# Recognition of a CENP-V/GFA domain by a nanobody

The target is a CENP-V/GFA domain-containing protein from Pseudomonadota.

Target sequence: MTKEIAEIRTGSCLCGAVAFEVRGAMRPVIACHCRQCQKTSGHFVAATACLADQLTLTNETGLRWFQSSPEAQRGFCGECGGNLFYRRLDRDQVSIMTGMLDHPTGLDLAEHIFVADKSDYYEIGDGRLQYASDTPDRSARRKA

Starting nanobody, numbered sequentially along the chain: EVQLVESGGGLVQAGGSLRLSCVASGIITDSNAMAWYRQPPGNERDWVATIVNGTTLYADSVKGRFTVSRDNAKNTLYLQMNSLEPEDTATYYCWDFNRKIWGQGTLVTVSS

This is the structural model for those sequences.
């Protein structure tokens, strides 16, 4: 219940041209090993998420959106190249690349998804659950 | 501050049609991702359709029956709903992905 007091996490890209606050709960961190995550990060991504209206952009001057599929967009900084956000266009949540959050985050890595797409140059050795593809129970949804 | 206002809801018989409107008090452009959601009585708010950059997406349950469109000159998003079924009964909400704002909703009731 201590999390019911408004908790604010902050973050930014490297150069600060995209900066943000998140008010309230964020889901546990998920590592995504899919090909898009490889191509956008140069490795794999670790992301958390919140409802879209929990996220406030305090600086958006560098923010650009790339349509990475018909169903999704990726937010990045056009000045420094930092990848910050992922959003599906069929829901009201946003994923935030966890490395963009200021420390301490108070978050933990829970699991790995899309491990079937993982590259060959590393192993996952942290003992967390691994899924070959996505799992269906990760959406953050607003109840009316 | 920008507001979204939905209208066009009402009572309609199954098989009928309605057109919903969502008027923004500020400028919208093709790059503004906009969506329709709906909340059936006693249930969670569900995604219906999205439009951005000329691309449209639809939930499987409405594909072929509903059409999302926009008129940027009027700052208005539309949802044309055809072949309505009782399961389409819900409060329909407009969503702006970039501004992160919801409209107040318009009620659609489909009678059998």
């Amino acid at each position: 219940m201590t999390k019911e007091i408004a908790e604010i996490r902050t973050g930014s890209c490297l150069c600060g041209a995209v900066a943000f606050e998140v008010r309230g709960a964020m889901r546990p961190v998920i590592a995504c090993h899919c090909r898009q995550c490889q191509k956008t990060s140069g490795h794999f991504v670790a992301a958390t998420a919140c409802l879209a209206d929990q996220l406030t952009l305090t600086n958006e001057t560098g923010l650009r959106w790339f349509q990475s599929s018909p169903e999704a967009q990726r937010g990045f900084c056009g000045e420094c190249g930092g990848n910050l956000f992922y959003r599906r266009l069929d829901r009201d949540q946003v994923s935030i690349m966890t490395g963009m959050l200021d420390h301490p985050t108070g978050l933990d890595l829970a699991e790995h998804i899309f491990v079937a797409d993982k590259s060959d140059y590393y192993e996952i050795g942290d003992g967390r659950l691994q899924y070959a593809s996505d799992t269906p129970d990760r959406s953050a949804r607003r109840k009316a | 501050e920008v507001q979204l206002v939905e209208s066009g809801g009402g009572l309609v018989q199954a098989g009928g049609s309605l057109r919903l409107s969502c008027v923004a008090s500020g400028i919208i452009t093709d790059s503004n991702a906009m969506a329709w959601y709906r909340q059936p009585p006693g249930n969670e708010r569900d995604w219906v359709a999205t439009i951005v950059n000329g691309t449209t997406l639809y939930a499987d349950s409405v594909k072929g029956r509903f059409t999302v469109s926009r008129d940027n000159a009027k700052n208005t998003l539309y949802l044309q709903m055809n072949s309505l079924e009782p399961e389409d009964t819900a409060t329909y909400y407009c969503w702006d992905f970039n501004r992160k704002i919801w409209g107040q909703g318009t009620l659609v009731t489909v009678s059998s």

All structures and binding outcomes here are computed predictions, and none comes from an experiment.

## Round 1: N98R

N98R, in the binder's CDR3, is predicted to be strongly deleterious. In the starting design, which is the first baseline, N98 hydrogen-bonds to R87 on a target strand. The variant has no reliable placement on the target. A likely reason is that the edit replaces a short, neutral partner for R87 with a long side chain of like charge.

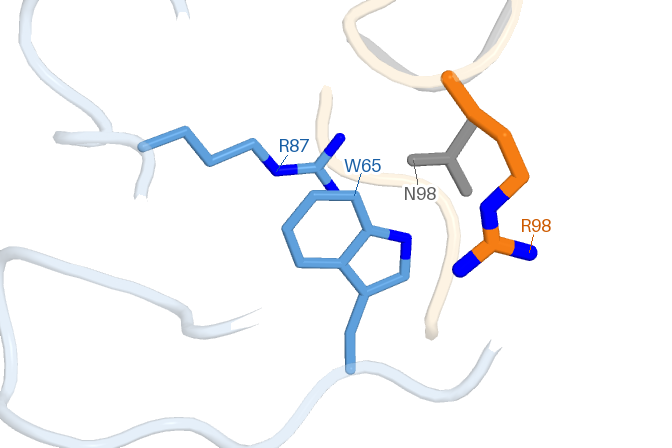
N98R is laid onto the baseline pose near target W65 and R87, with the old side chain in gray, the new one in orange and target residues in blue. Here and below, any dashes link polar atoms that lie close in one sampled model; the discussion ignores those that don't recur across predictions.

## Round 2: L57H

With L57H in CDR2, the binder underperforms the baseline in silico by a wide margin. Binder L57 packs against the target's loop residues P70, E71 and L89, whereas the histidine variant finds no convincing pose. A flat, polar ring probably makes a poor substitute for a branched hydrocarbon beside proline and leucine.

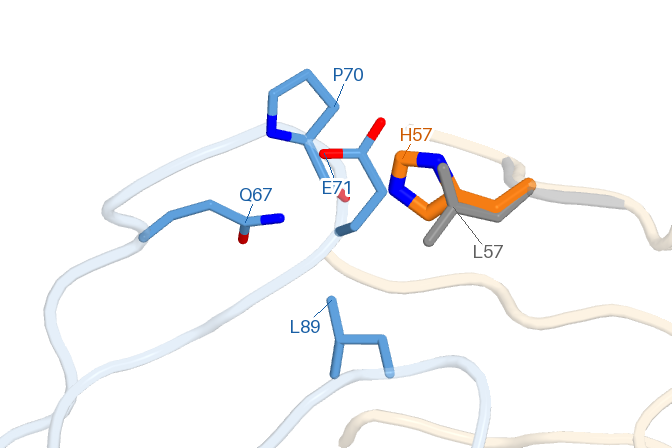
L57H is overlaid on the baseline pose beside target P70, E71 and L89.

## Round 3: A33M and F97Q

Together, A33M in CDR1 and F97Q in CDR3 are predicted to be highly deleterious. Binder A33 only grazes target R87 and L89, while F97 packs against both. The new complex is too uncertain to interpret. Methionine may crowd the site, or glutamine may lack the aromatic face it needs.

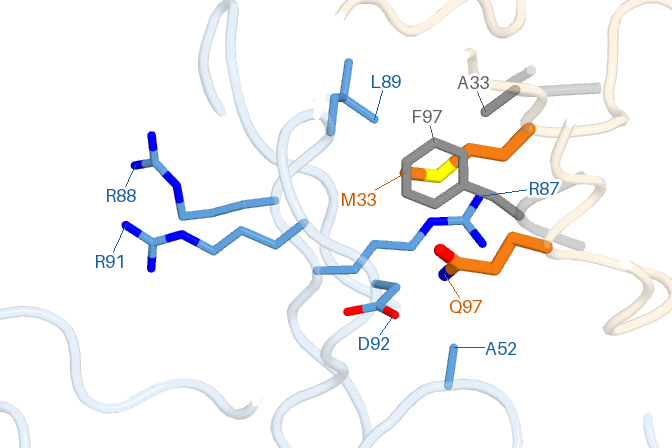
F97Q and A33M are shown with target R87, R88 and L89.

## Round 4: V52I and F97Q

Pairing V52I in CDR2 with F97Q also underperforms badly in silico. Binder V52 makes only glancing contact with target Q67, Q73 and L89, and the variant yields no dependable pose. Suspicion falls on the shared loss of phenylalanine, although F97Q is not tested alone.

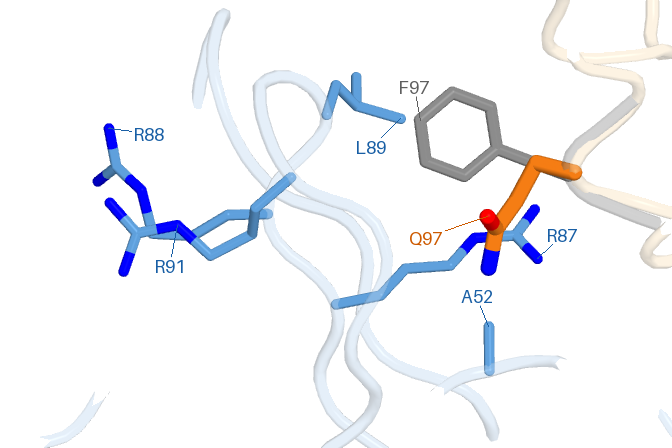
F97Q is superimposed on the baseline pose near target R87, L89 and R91.

## Round 5: L57F and K100G

The prediction for L57F with K100G in CDR3 is sharply deleterious, and no clear binding mode emerges. Phenylalanine keeps binder position 57 hydrophobic but may be too broad for the surface at target P70, E71 and L89. Glycine removes the side chain that packs on A52 in a target helix. Either change could be responsible.

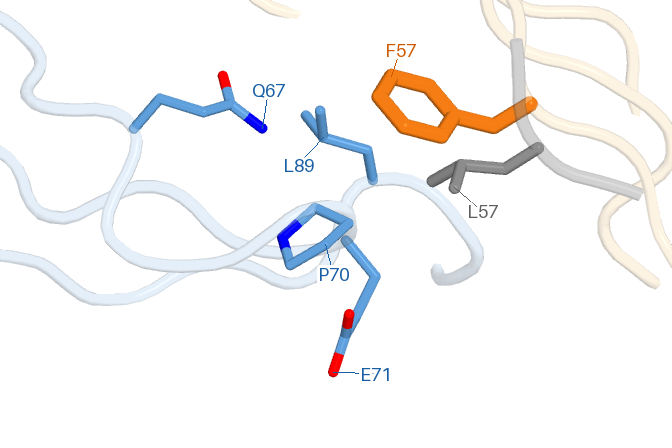
L57F is shown beside target P70, E71 and L89.

## Round 6: L57K and F97E

The variant carrying L57K and F97E greatly underperforms in silico. Lysine might seem suited to target E71, and glutamate to target R87, yet the binder gains no credible pose. Both original side chains pack on target L89, so the new charges plausibly fail to repay the lost nonpolar contact.

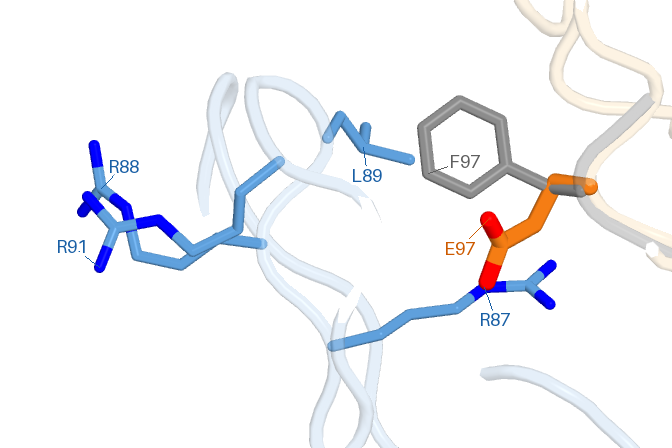
F97E is laid onto the baseline pose with target R87, L89 and R91.

## Round 7: T50A

On its own, T50A in CDR2 is predicted to be severely deleterious. Binder T50 both packs on target L89 and hydrogen-bonds to its backbone. Alanine loses the hydroxyl and some bulk, and the binder's placement becomes uncertain. One or both features appear to matter.

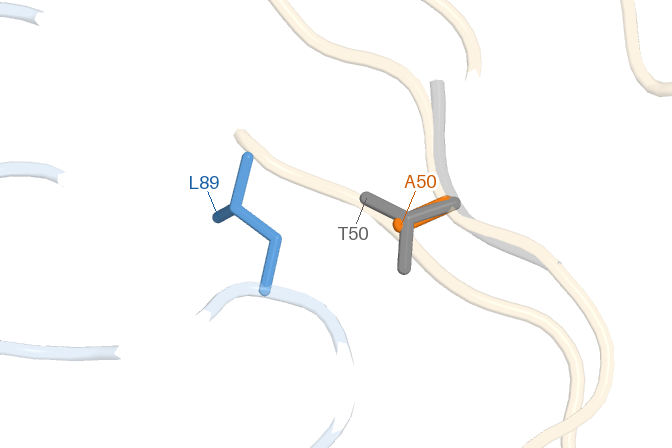
T50A is shown next to target L89.

## Round 8: G54S and K100R

G54S in CDR2 with K100R outperforms the baseline in silico, and both edits are carried forward. Binder position 54 has no persistent target contact before or after. Where K100 packed on target A52, R100 hydrogen-bonds to the backbone of target L55 and packs against target L55 and L57. Binder F97 also gains a backbone hydrogen bond to target R87.

Arginine's broad, hydrogen-bonding tip offers a plausible explanation, but an indirect contribution from the serine cannot be excluded.

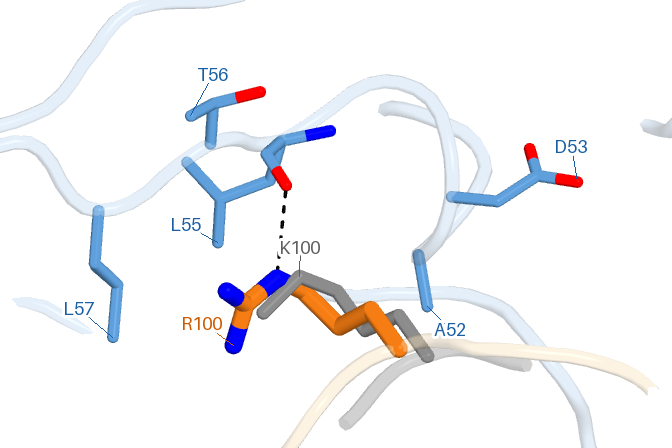
K100R is shown among target A52, L55 and L57.

## Round 9: T50D and L57W

Against the new baseline, T50D with L57W is predicted to be strongly deleterious. The variant has no trustworthy pose. Aspartate brings charge to the backbone of target L89 and, when ionized, cannot donate a hydrogen bond as threonine can. Tryptophan may also overfill the space where binder L57 meets target E71 and L89.

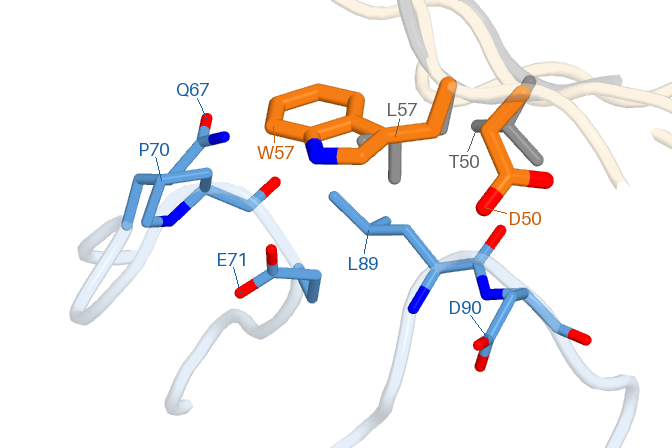
L57W and T50D are overlaid on the baseline pose near target E71, L89 and D90.

## Round 10: T55P and L57Y

Two CDR2 edits, T55P and L57Y, give a binder that underperforms heavily in silico. Binder T55 merely brushes target Q67 and P70, so little direct contact is at stake there, though proline could distort the loop. Tyrosine puts another ring in place of the leucine against target E71 and L89. With the pose unresolved, neither explanation can be singled out.

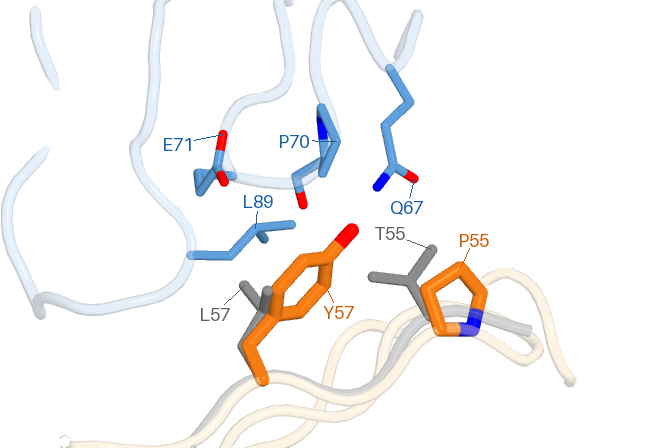
L57Y and T55P are superimposed on the baseline pose beside target Q67, P70, E71 and L89.

## Round 11: F97Q and N98Q

A large deleterious effect is predicted for F97Q with N98Q. Both original binder residues engage target R87, and the variant cannot be placed with confidence. Glutamine retains the amide of N98, but its extra length may misalign the hydrogen bond. Losing the F97 ring could equally account for the result.

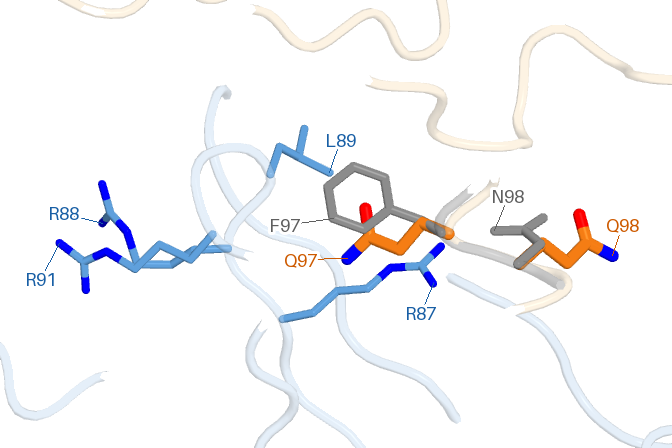
F97Q and N98Q are shown with target R87 and L89.

## Round 12: A33P

A33P is predicted to be beneficial and joins the baseline. Alanine lies at the fringe of target Q73, R87 and L89, whereas proline packs on L89. Its compact ring probably adds useful nonpolar surface and may stiffen the end of CDR1. The gain comes even though binder Y37 stops packing on target D92.

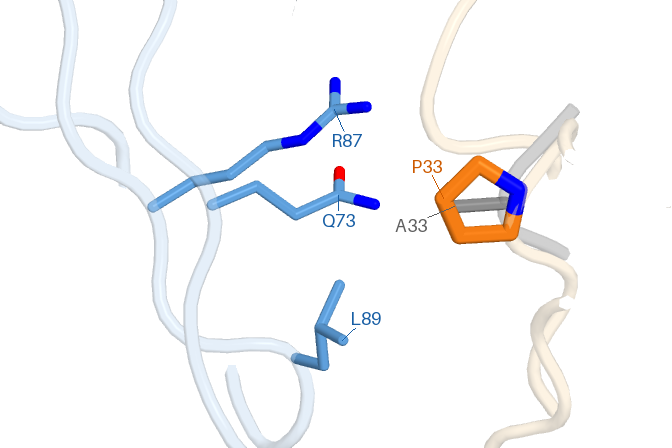
A33P is shown near target Q73, R87 and L89.

## Round 13: T50V

T50V underperforms the baseline in silico by a large margin. Valine, nearly the same shape as threonine, still packs on target L89 but cannot hydrogen-bond to its backbone. Other contacts disappear too: binder W47 loses its own bond to that backbone, binder L57 no longer packs on L89, and binder Y37 no longer packs on target R91. Together with T50A, this suggests that the hydroxyl helps hold the surrounding interface in register.

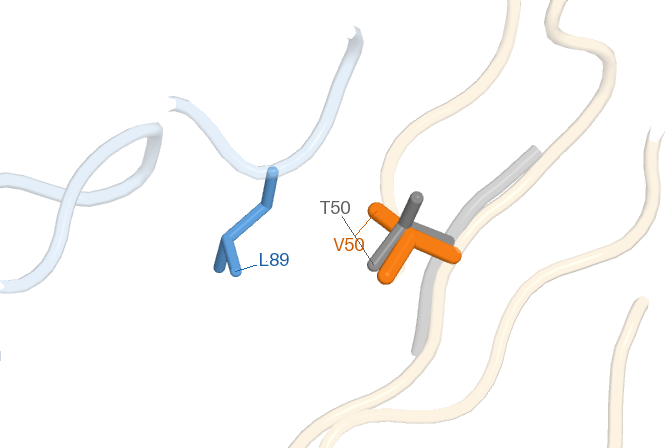
T50V is shown against target L89.

## Round 14: N98Y and R100L

Combining N98Y and R100L in CDR3 is predicted to be very deleterious, leaving no well-defined complex. Tyrosine is much larger than the asparagine that bonds to target R87. Leucine could in principle pack near target A52 and L57, but its side chain cannot replace arginine's hydrogen bond to the backbone of target L55. Either polar contact may be the costly loss.

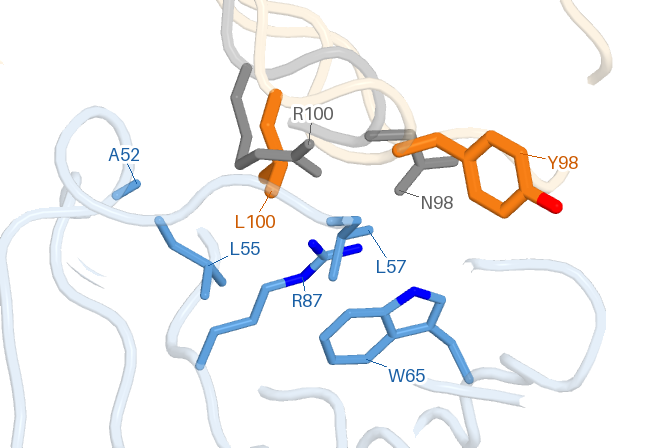
R100L and N98Y are shown with target A52, L55, L57 and R87.

## Round 15: P33S and L57I

In silico, P33S with L57I underperforms by far, and its pose is uncertain. Serine gives up the proline ring that packs on target L89. Isoleucine keeps leucine's size but branches closer to the backbone, which may alter the fit against target E71 and L89. The pair does not show whether that subtle change alone would be tolerated.

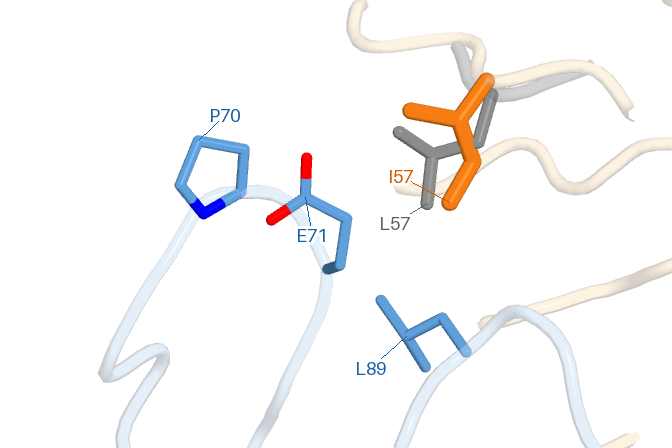
L57I is shown beside target P70, E71 and L89.

## Round 16: F97L and N98L

F97L and N98L together are predicted to be deeply deleterious, with no reliable binding geometry. Leucine at binder position 97 remains nonpolar but offers target R87 and L89 no aromatic face. At position 98, its side chain cannot hydrogen-bond to R87. Hydrophobicity alone seems insufficient for this part of CDR3.

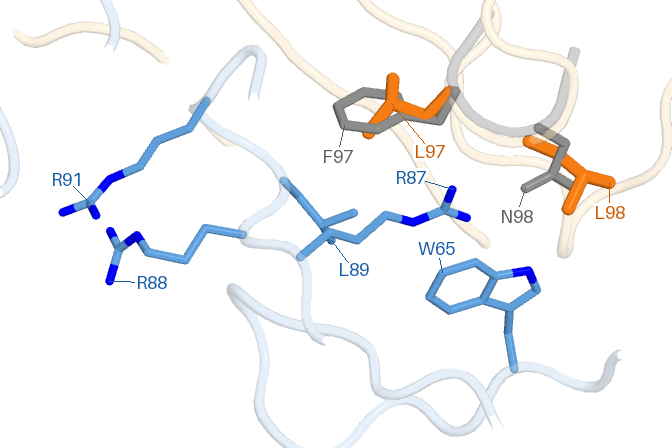
F97L and N98L are shown near target W65, R87 and L89.

## Round 17: T55I and R100N

The binder with T55I and R100N outperforms the baseline in silico, and both edits are kept. Where T55 only skims target P70, I55 packs on target Q67, perhaps helped by its larger nonpolar surface. N100 gives up arginine's contacts with target L55 and L57, but still packs on target A52 and now hydrogen-bonds to its backbone. Binder W95 also gains packing on target D92.

Position 100 therefore seems to need no positive charge, although the gain cannot be assigned to either edit alone.

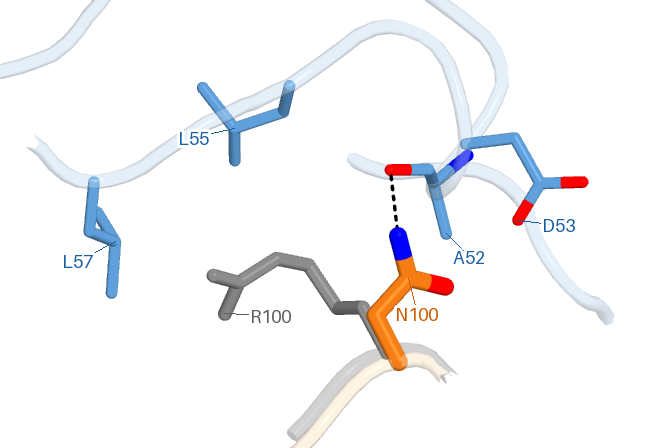
R100N is shown with target A52, D53, L55 and L57.

## What the target wants from a binder

The best design overall carries A33P, G54S, T55I and K100N. It far outperforms the starting nanobody in silico and has a confidently predicted interface.

Final sequence: EVQLVESGGGLVQAGGSLRLSCVASGIITDSNPMAWYRQPPGNERDWVATIVNSITLYADSVKGRFTVSRDNAKNTLYLQMNSLEPEDTATYYCWDFNRNIWGQGTLVTVSS

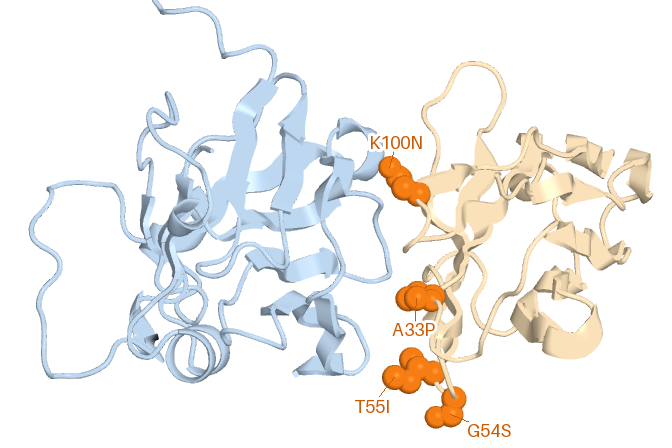
The whole final complex shows the target in pale blue, the binder in pale orange and the side chains that differ from the start as orange spheres.

The predictions favor close nonpolar packing around target L89, supplied by binder P33, T50, L57 and F97, combined with hydrogen bonds to the backbone of that loop. T50 provides both, and its hydroxyl appears essential. Framework residues complete the contact: W47 bonds to the backbone of target L89 and packs on D90, while Y37 bonds to the backbone of target R91 and D92. Binder W95 and W102 also pack on D92. These tryptophans and Y37 are never edited, so their importance is inferred from contacts alone.

At target R87, the predictions favor an aromatic ring at binder position 97 and a short, neutral amide at 98. Toward the edges, the better designs place a polar side chain at binder position 100 that reaches the target backbone at A52 or L55, and the best adds isoleucine at 55 against target Q67. Binder S54 has no evident contact role.

The changes to avoid are removing the hydroxyl at binder position 50, placing arginine at 98 and placing histidine at 57. Every other variant that replaces binder L57, F97 or N98 is also predicted to fare much worse, although those edits come in pairs and their individual costs remain uncertain.